# A two-helix minibinder on the strands and helix of a metallopeptidase

The binder covered a patch of a metallopeptidase where several strands lie beside a helix and its adjoining loops. The patch offered aromatic and aliphatic side chains, bordered by charged ones.

Target sequence: MRSEKAPDVQVMLDDVLARTSLRHVISPRIICMRSFGARANAYARIWSLPAIWREALEINPFYVIEVLTENYDPLPEERKKKVLIHELLHIPKRFSGGLVPHVCAGKKIDARAVEKIYREYLEGL

Starting binder, 65 residues: NKLTPAEVERKKRILREAYQKRKAELEAELRAARGSSGAVRAEIRDQIRAAYMMFELLMEYYDSQ

Computed backbone of the complex, before any changes:
Amino acid sequence: MRSEKAPDVQVMLDDVLARTSLRHVISPRIICMRSFGARANAYARIWSLPAIWREALEINPFYVIEVLTENYDPLPEERKKKVLIHELLHIPKRFSGGLVPHVCAGKKIDARAVEKIYREYLEGL
Amino acid sequence: NKLTPAEVERKKRILREAYQKRKAELEAELRAARGSSGAVRAEIRDQIRAAYMMFELLMEYYDSQ
């Protein structure tokens, strides 16, 4: 199992951010990667460093969005964008380096939340 | 946010130590999960890979300073 930078995913992610209301996401601080041979039952994942690491290293928050190549690449373009939107919704409004769980304080990261952002993307064209 | 060469090397040393500790913790978790489901072990292996991915990204960052 190996990973590498994913410039195709990076381009799509940046386009999504430019055309939607996800204004709290600092685009240069999102690194897109792809992995090969992953066995997980997912299309993508989002990773961050624990706060204590960021403090010890004195670095600003950043996130990695990893697409699982064998699962992600066959998807139609619309589905790929929705997968990325789903991962982006885990990024807190303060861009703090933490992650928002699927259910938090009565809010959900679900298909309706993703669809709302995807409609913004389409209308921004 | 200029770092001197000495500061870069100090940060890289901290990063290596943190990575080695995290890797050892996850490898111990994987050994303790012997006999667990394939899904449980696969998740731990993914965390080991993610830790390495983060380590490489940060080393590249410091090498560019």

Binder helix 1 lay along the target's helical residues Trp53, Ala56 and Leu57. Binder helix 2 crossed the target's strands at Ile31, Met33, Trp47 and Val64, and reached its charged Lys5, Arg45 and Glu66.

All structures and binding effects here were computed, and would need confirming by experiment. At each step, a script edited the baseline, meaning the best design so far. Edits always refer to the binder, and were discarded unless described as joining the baseline.

## The strands and their charged edge

Step 1. Once Y19M + R49A + Y62M was introduced, the predicted interaction weakened. Binder Arg49 had formed a salt bridge with target Glu66, despite lying near the like-charged target Arg45. Alanine kept only the packing on target Met1. The two replaced tyrosines had merely grazed the target, so the lost bridge was a plausible cause, although binder Met54 also slipped off target Trp47.

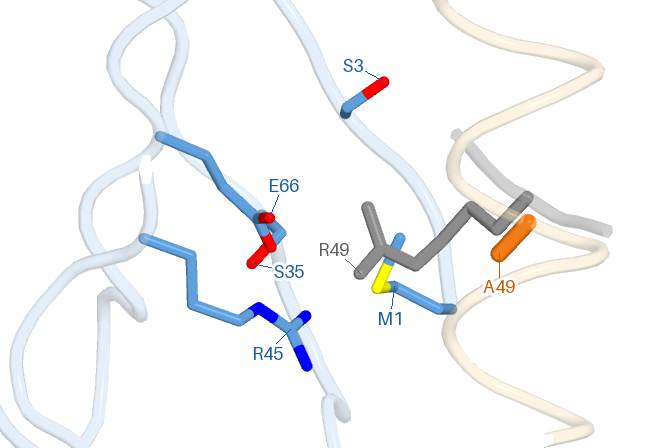
R49A is shown with target Met1, Arg45 and Glu66, with the old side chain gray, the new one orange and target residues blue. Each close-up shows one of several predicted models, with close polar atoms joined by dashes; the text counts only contacts that most of the models share.

Step 2. The takeaway for K11V + R49T + M53I was that predicted binding deteriorated sharply, with no reliable placement of the binder. Binder Lys11 had hydrogen-bonded to the backbone of target Leu57 and paired with target Glu58, while binder Met53 had rested on target Met33, Trp47 and Val64. The edits removed two positive charges and put β-branched residues, which favor helices less, at all three sites. Blame could not be divided among them.

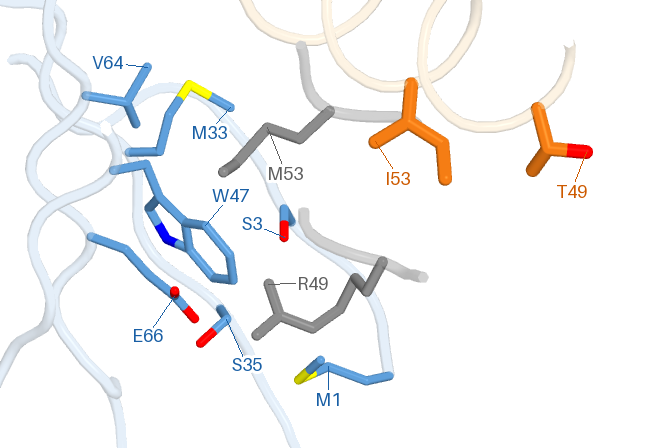
M53I and R49T are shown near target Met33, Trp47, Val64 and Glu66.

Step 3. With R49W + L57A + Y62R applied, binding was presumably reduced. Tryptophan at binder position 49 spread over target Met1, Arg2, Ser3 and Ser35 and hydrogen-bonded to Glu66, but could not supply a salt bridge. Binder Ala57 still touched target Ile31 and Met33 with a smaller side chain, and binder Arg62 only brushed the surface. Packing on target Arg45, Trp53 and Leu57 also thinned, so a broader footprint at one position did not ensure a better design.

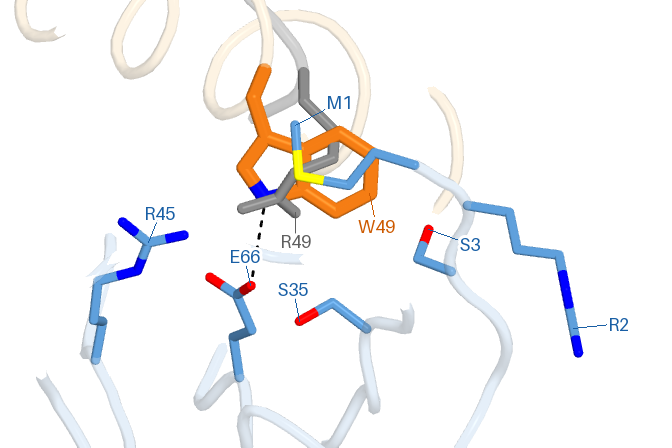
R49W is shown with target Met1, Arg2, Ser3, Ser35 and Glu66.

## Between the target's Trp47 and Trp53

Step 4. Checked in silico, R22H + M54F looked like a large upgrade, and both edits joined the baseline. Binder Phe54 kept methionine's contacts with target Trp47, Ser48, Leu49, Phe62 and Val64, and also reached Pro50 and Trp53. Binder Arg22 had simply leaned on target Trp53, whereas histidine hydrogen-bonded to it and packed on Pro50 as well.

A rigid aromatic ring probably filled this hydrophobic hollow better than a flexible chain, though the two edits were never separated. Binder Phe55 and Leu58 also settled onto target Trp53, while binder Lys11 lost its salt bridge.

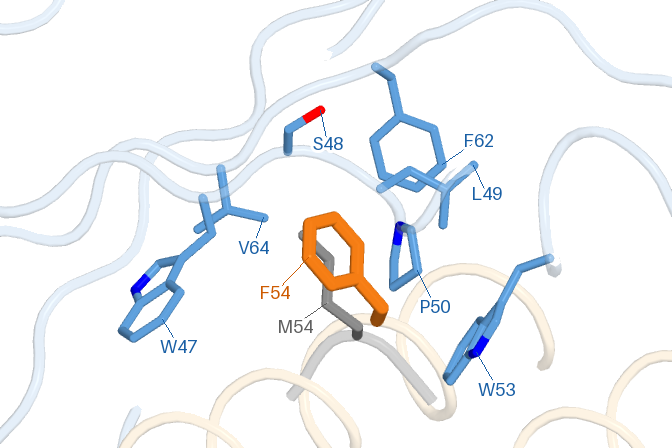
M54F is shown among target Trp47, Leu49, Pro50, Trp53, Phe62 and Val64.

Step 5. Carrying R49V + L57M, the design was probably a much weaker binder than the baseline. Methionine at binder position 57 added target Phe62 to the existing contact with Ile31. Binder Val49, however, could not pair with target Glu66, and a salt bridge that the baseline made between binder Glu43 and target Arg45 also disappeared. The extra nonpolar contact apparently did not compensate.

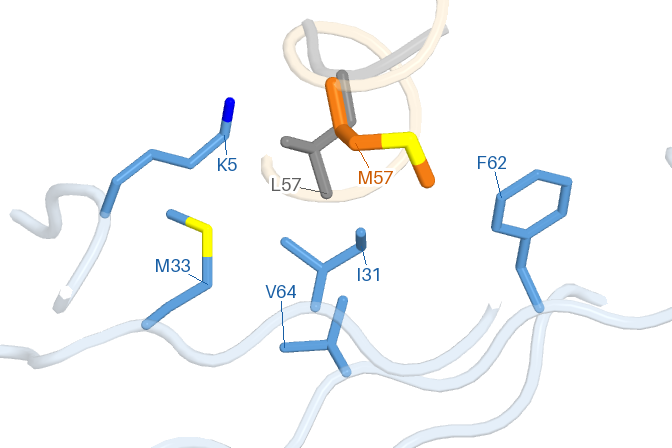
L57M is shown with target Ile31, Met33 and Phe62.

Step 6. Once A18V + Q47A + A50I was introduced, the predicted interaction persisted essentially unaltered, and the baseline stayed. Binder Val18 added target Ile52 to its contact with Trp53, and binder Ile50 sat on target Trp47 as alanine had. Shortening binder Gln47 removed only a glancing touch. The Glu43 bridge vanished here too, suggesting that it was not essential.

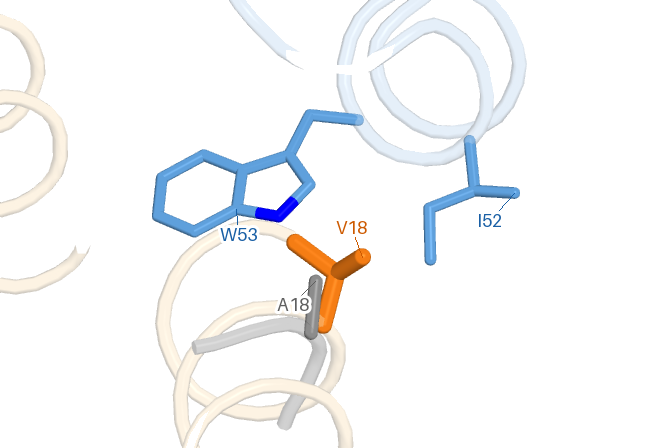
A18V is shown beside target Ile52 and Trp53.

Step 7. For H22I + E43S, the takeaway was a steep deterioration in predicted binding. Binder Ile22 packed on target Ile52 and Trp53, but gave up Pro50 and could not make histidine's hydrogen bond. Binder Ser43 lost the bridge to target Arg45. Since step 6 had tolerated losing that bridge, the histidine was the likelier loss.

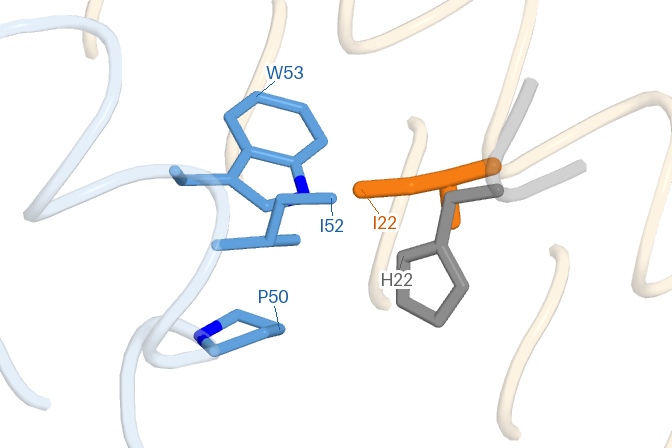
H22I is shown with target Pro50, Ile52 and Trp53.

## Helix 2 across the strands

Step 8. With D46S + L57F applied, binding was presumably diminished. Binder Ser46 traded aspartate's salt bridge with target Arg45 for a hydrogen bond and stayed on target Trp47. Binder Phe57 reached target Phe62, as methionine had in step 5. Neither residue had improved a design by extending that way, perhaps because leucine already fitted, but each came with another edit.

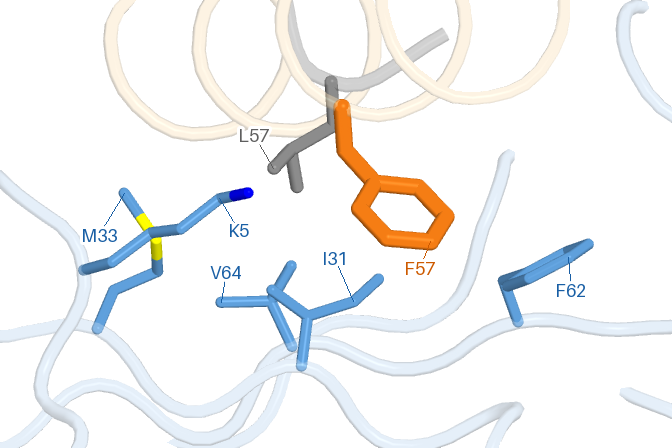
L57F is shown with target Ile31, Met33 and Phe62.

Step 9. Q47W + M53V looked like a major downgrade when checked in silico. The new tryptophan at binder position 47 packed on the target's own Trp47. Binder Met53, though, had rested on target Ser3 and Met33, which valine could scarcely reach. Together with the isoleucine of step 2, this suggested that the position needed a long, unbranched side chain.

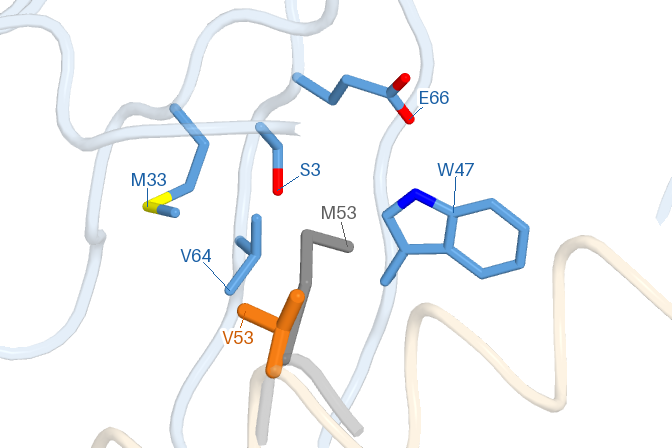
M53V is shown with target Ser3, Met33 and Val64.

## Around the target's helix

Step 10. Carrying H22Q + A51M + F54M, the design probably bound far more weakly than the baseline. Binder Gln22 preserved the hydrogen bond to target Trp53 and the packing on Pro50, and binder Met51 touched Trp53 as alanine had. The clearest change was at binder position 54, where methionine lost target Leu49, Trp53, Phe62 and Val64. This supported the importance of the phenylalanine without isolating it.

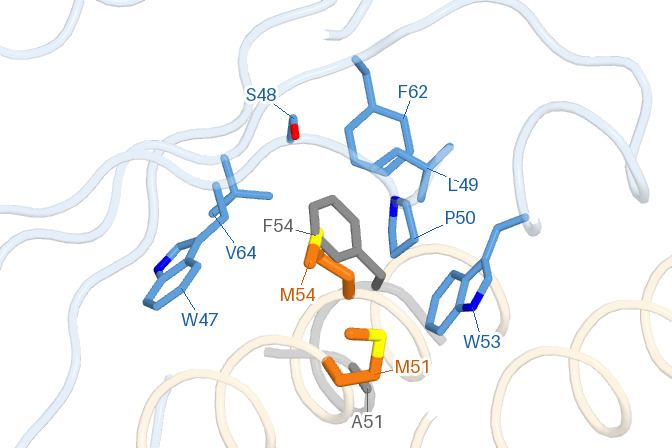
F54M and A51M are shown with target Trp47, Pro50, Trp53, Phe62 and Val64.

Step 11. Once K11I + L15F was introduced, the modelled interaction weakened greatly. Binder Ile11 packed on target Leu57 but lacked the amino group that had bonded to its backbone. Binder Phe15 added target Ile59 to leucine's contacts with Trp53 and Leu57, while binder Phe54 came away from target Pro50. Either the missing hydrogen bond or displacement by the bulkier ring could have been responsible.

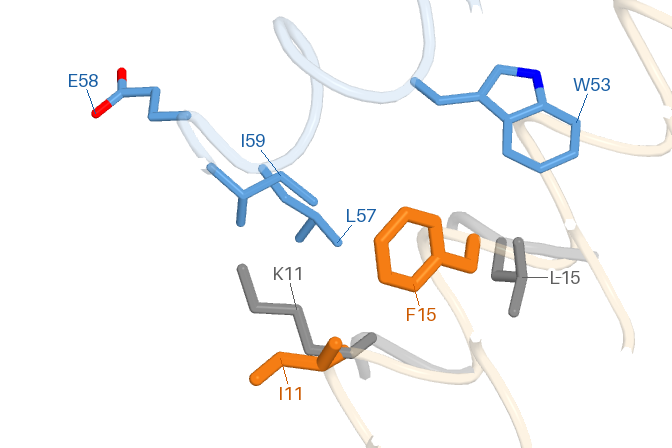
L15F and K11I are shown with target Trp53, Leu57, Glu58 and Ile59.

Step 12. The takeaway for L15V + F54V + L58Y was that computed binding fell substantially. Binder Val15 had no stable contact, and binder Val54 retained only target Trp47 and Val64. Binder Tyr58 spread along the target's loops and hydrogen-bonded to the backbone of Phe62, but left Trp53. With binder Tyr19 and His22 also detaching from that tryptophan, much of the enclosure around it was gone, which probably outweighed the new contacts.

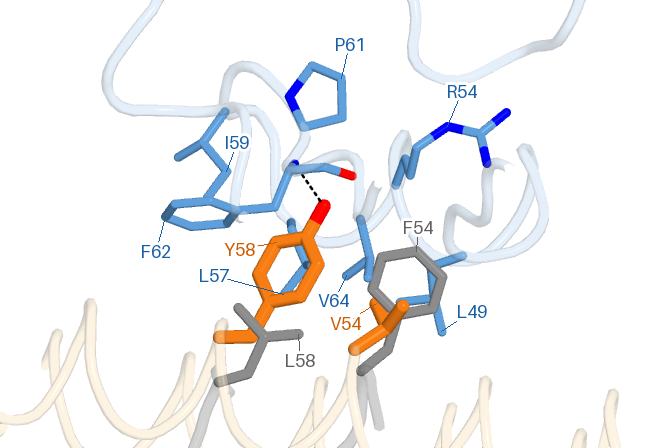
F54V and L58Y are shown with target Leu49, Ile59, Pro61, Phe62 and Val64.

Step 13. With L15A + D46Q + F55M applied, binding was presumably maintained, and the baseline was kept. Binder Ala15 let go of target Trp53 but still touched Leu57, and binder Met55 took over phenylalanine's contact with Trp53. Binder Gln46 stayed on target Trp47 without the bridge to Arg45. Those losses seemed affordable, although a new hydrogen bond from binder Tyr61 to target Arg29 may have offset them.

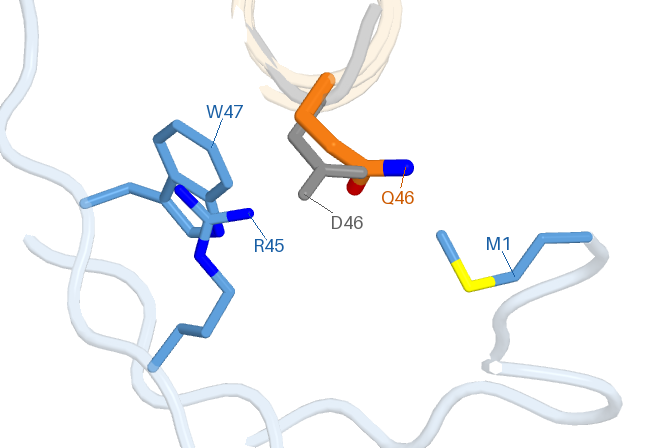
D46Q is shown with target Arg45 and Trp47.

Step 14. In silico, H22W + A51M looked like a severe downgrade. Binder Trp22 packed on target Trp53 but lost both the hydrogen bond and the contact with Pro50, as isoleucine had in step 7. A compact polar ring seemed to suit this spot better than bulk. Binder Met51 gained no new partner and had also been present in step 10, so it could have shared the blame.

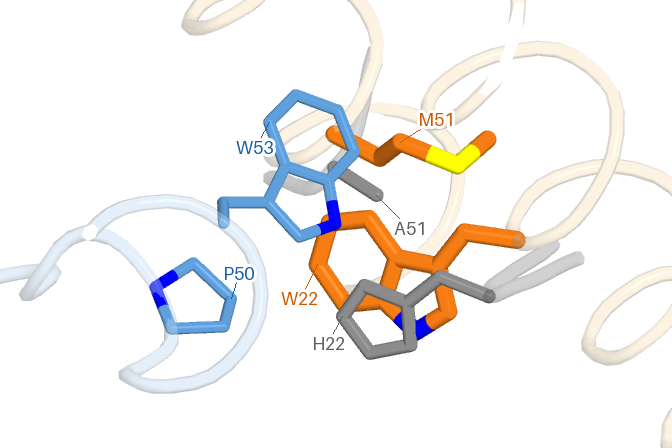
H22W and A51M are shown beside target Pro50 and Trp53.

Step 15. Carrying K11H + E43F + A51P, the design was probably a far weaker binder, and it could not be positioned with confidence. Binder Pro51 replaced an alanine that had touched target Trp53. Proline lacks the backbone hydrogen that a helix needs, so it may have distorted helix 2. The other edits removed the side chains that had bonded to target Leu57 and Arg45.

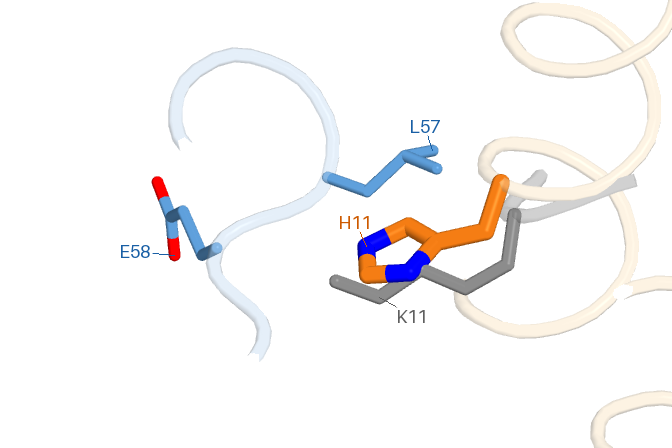
K11H is shown near target Leu57 and Glu58.

Step 16. Once A18L + D46N + A51I was introduced, the predicted interaction strengthened, and all three edits joined the baseline. Binder Leu18 extended from target Trp53 to Ala56 and Leu57, which valine had not reached in step 6. Binder Ile51 offered Trp53 a larger nonpolar surface, and binder Lys11 regained its bridge to target Glu58.

Binder Asn46 kept target Trp47, but the bridges from binder positions 43 and 46 to target Arg45 were both gone. Fuller packing on the target's helix was a likely source of the gain, though no edit was tested alone.

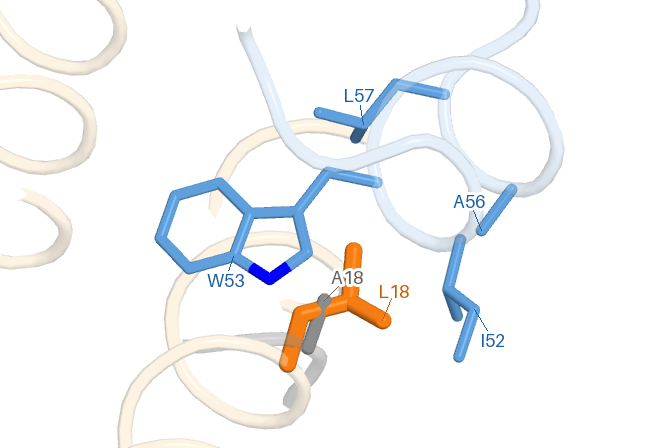
A18L is shown with target Trp53, Ala56 and Leu57.

## The flanks of the interface

Step 17. For I14F + Y62S, the takeaway was a large drop in predicted binding. Binder Phe14 added target Ala56 to isoleucine's contact with Leu57, while the neighboring binder Lys11 lost its bridge to target Glu58. Binder Ser62 gave up only faint contacts. These small changes did not explain the size of the drop.

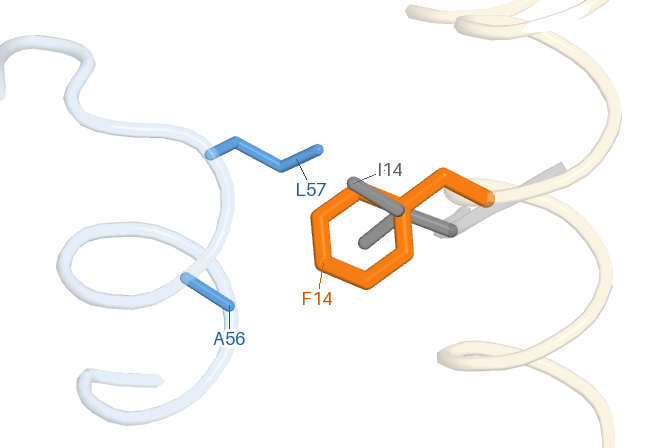
I14F is shown beside target Ala56 and Leu57.

Step 18. With Y19W + N46V + R49V applied, binding was presumably reduced. Binder Trp19 and Val46 kept their predecessors' packing on target Trp53 and Trp47, respectively. Binder Val49 held on to target Met1 but again lost Glu66, making the missing salt bridge the most visible explanation.

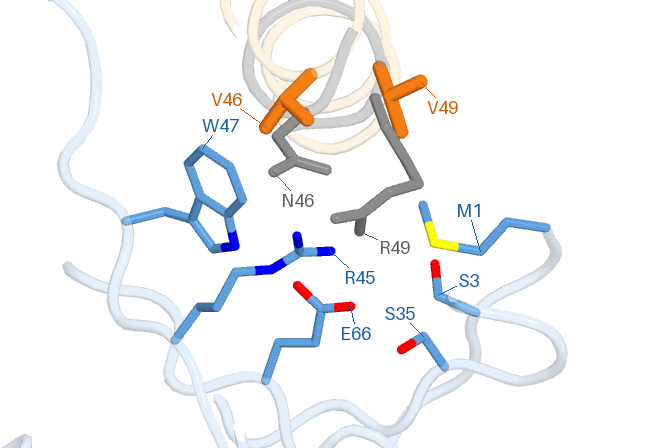
R49V and N46V are shown with target Met1, Arg45, Trp47 and Glu66.

Step 19. Checked in silico, I14M + R49Q + L58P looked like a large downgrade, with no trustworthy bound arrangement. Binder Leu58 had packed on target Trp53, Ile59 and Phe62, and proline probably both removed that support and disturbed helix 2. Glutamine also took away the charge at binder position 49, and any effect of binder Met14 could not be separated.

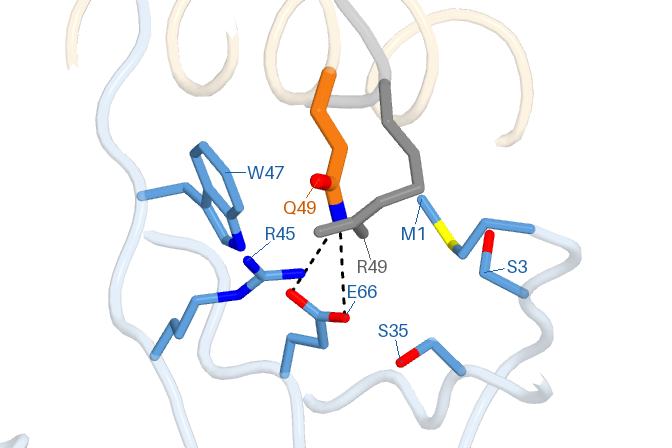
R49Q is shown near target Met1, Arg45 and Glu66.

## What this surface asks of a binder

The best design came from step 16 and carried A18L + R22H + D46N + A51I + M54F. It was predicted to bind far better than the starting design, and its interface was modelled with confidence.

Final binder: NKLTPAEVERKKRILRELYQKHKAELEAELRAARGSSGAVRAEIRNQIRAIYMFFELLMEYYDSQ

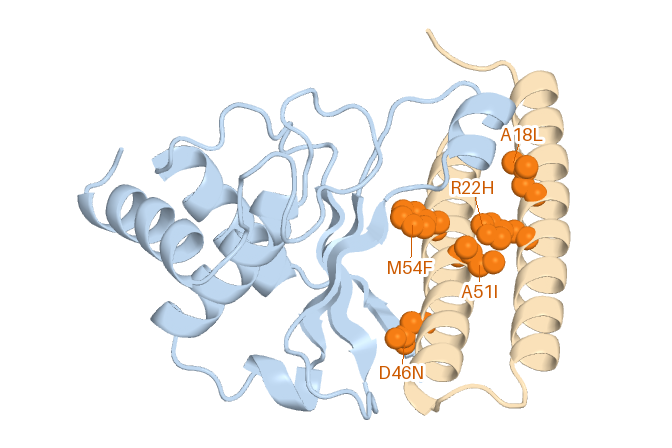
The final complex is shown with the target pale blue, the binder pale orange and side chains that differ from the start as orange spheres.

The predictions favored a close hydrophobic fit around target Trp47 and Trp53. On the binder, that meant phenylalanine at 54 spanning both, leucine at 18 along the target's helix, and nonpolar support such as Ile51 and Leu58. Compact, hydrogen-bonding histidine was preferred at binder position 22. Over the strands, the favored binder residues were a long methionine at 53 and leucine at 57.

At the edges, the predictions favored binder Arg49 against target Glu66, and binder Lys11 against target Glu58 and the Leu57 backbone. Every design that replaced either fared worse, though always with other edits present. Salt bridges to target Arg45 appeared dispensable.

The changes to avoid, by these predictions, were proline within helix 2, smaller side chains at binder positions 53 and 54, and nonpolar replacements at 11, 22 and 49. Larger aromatics at 14, 15, 57 and 58 reached more of the target, yet appeared only in designs predicted to bind less well.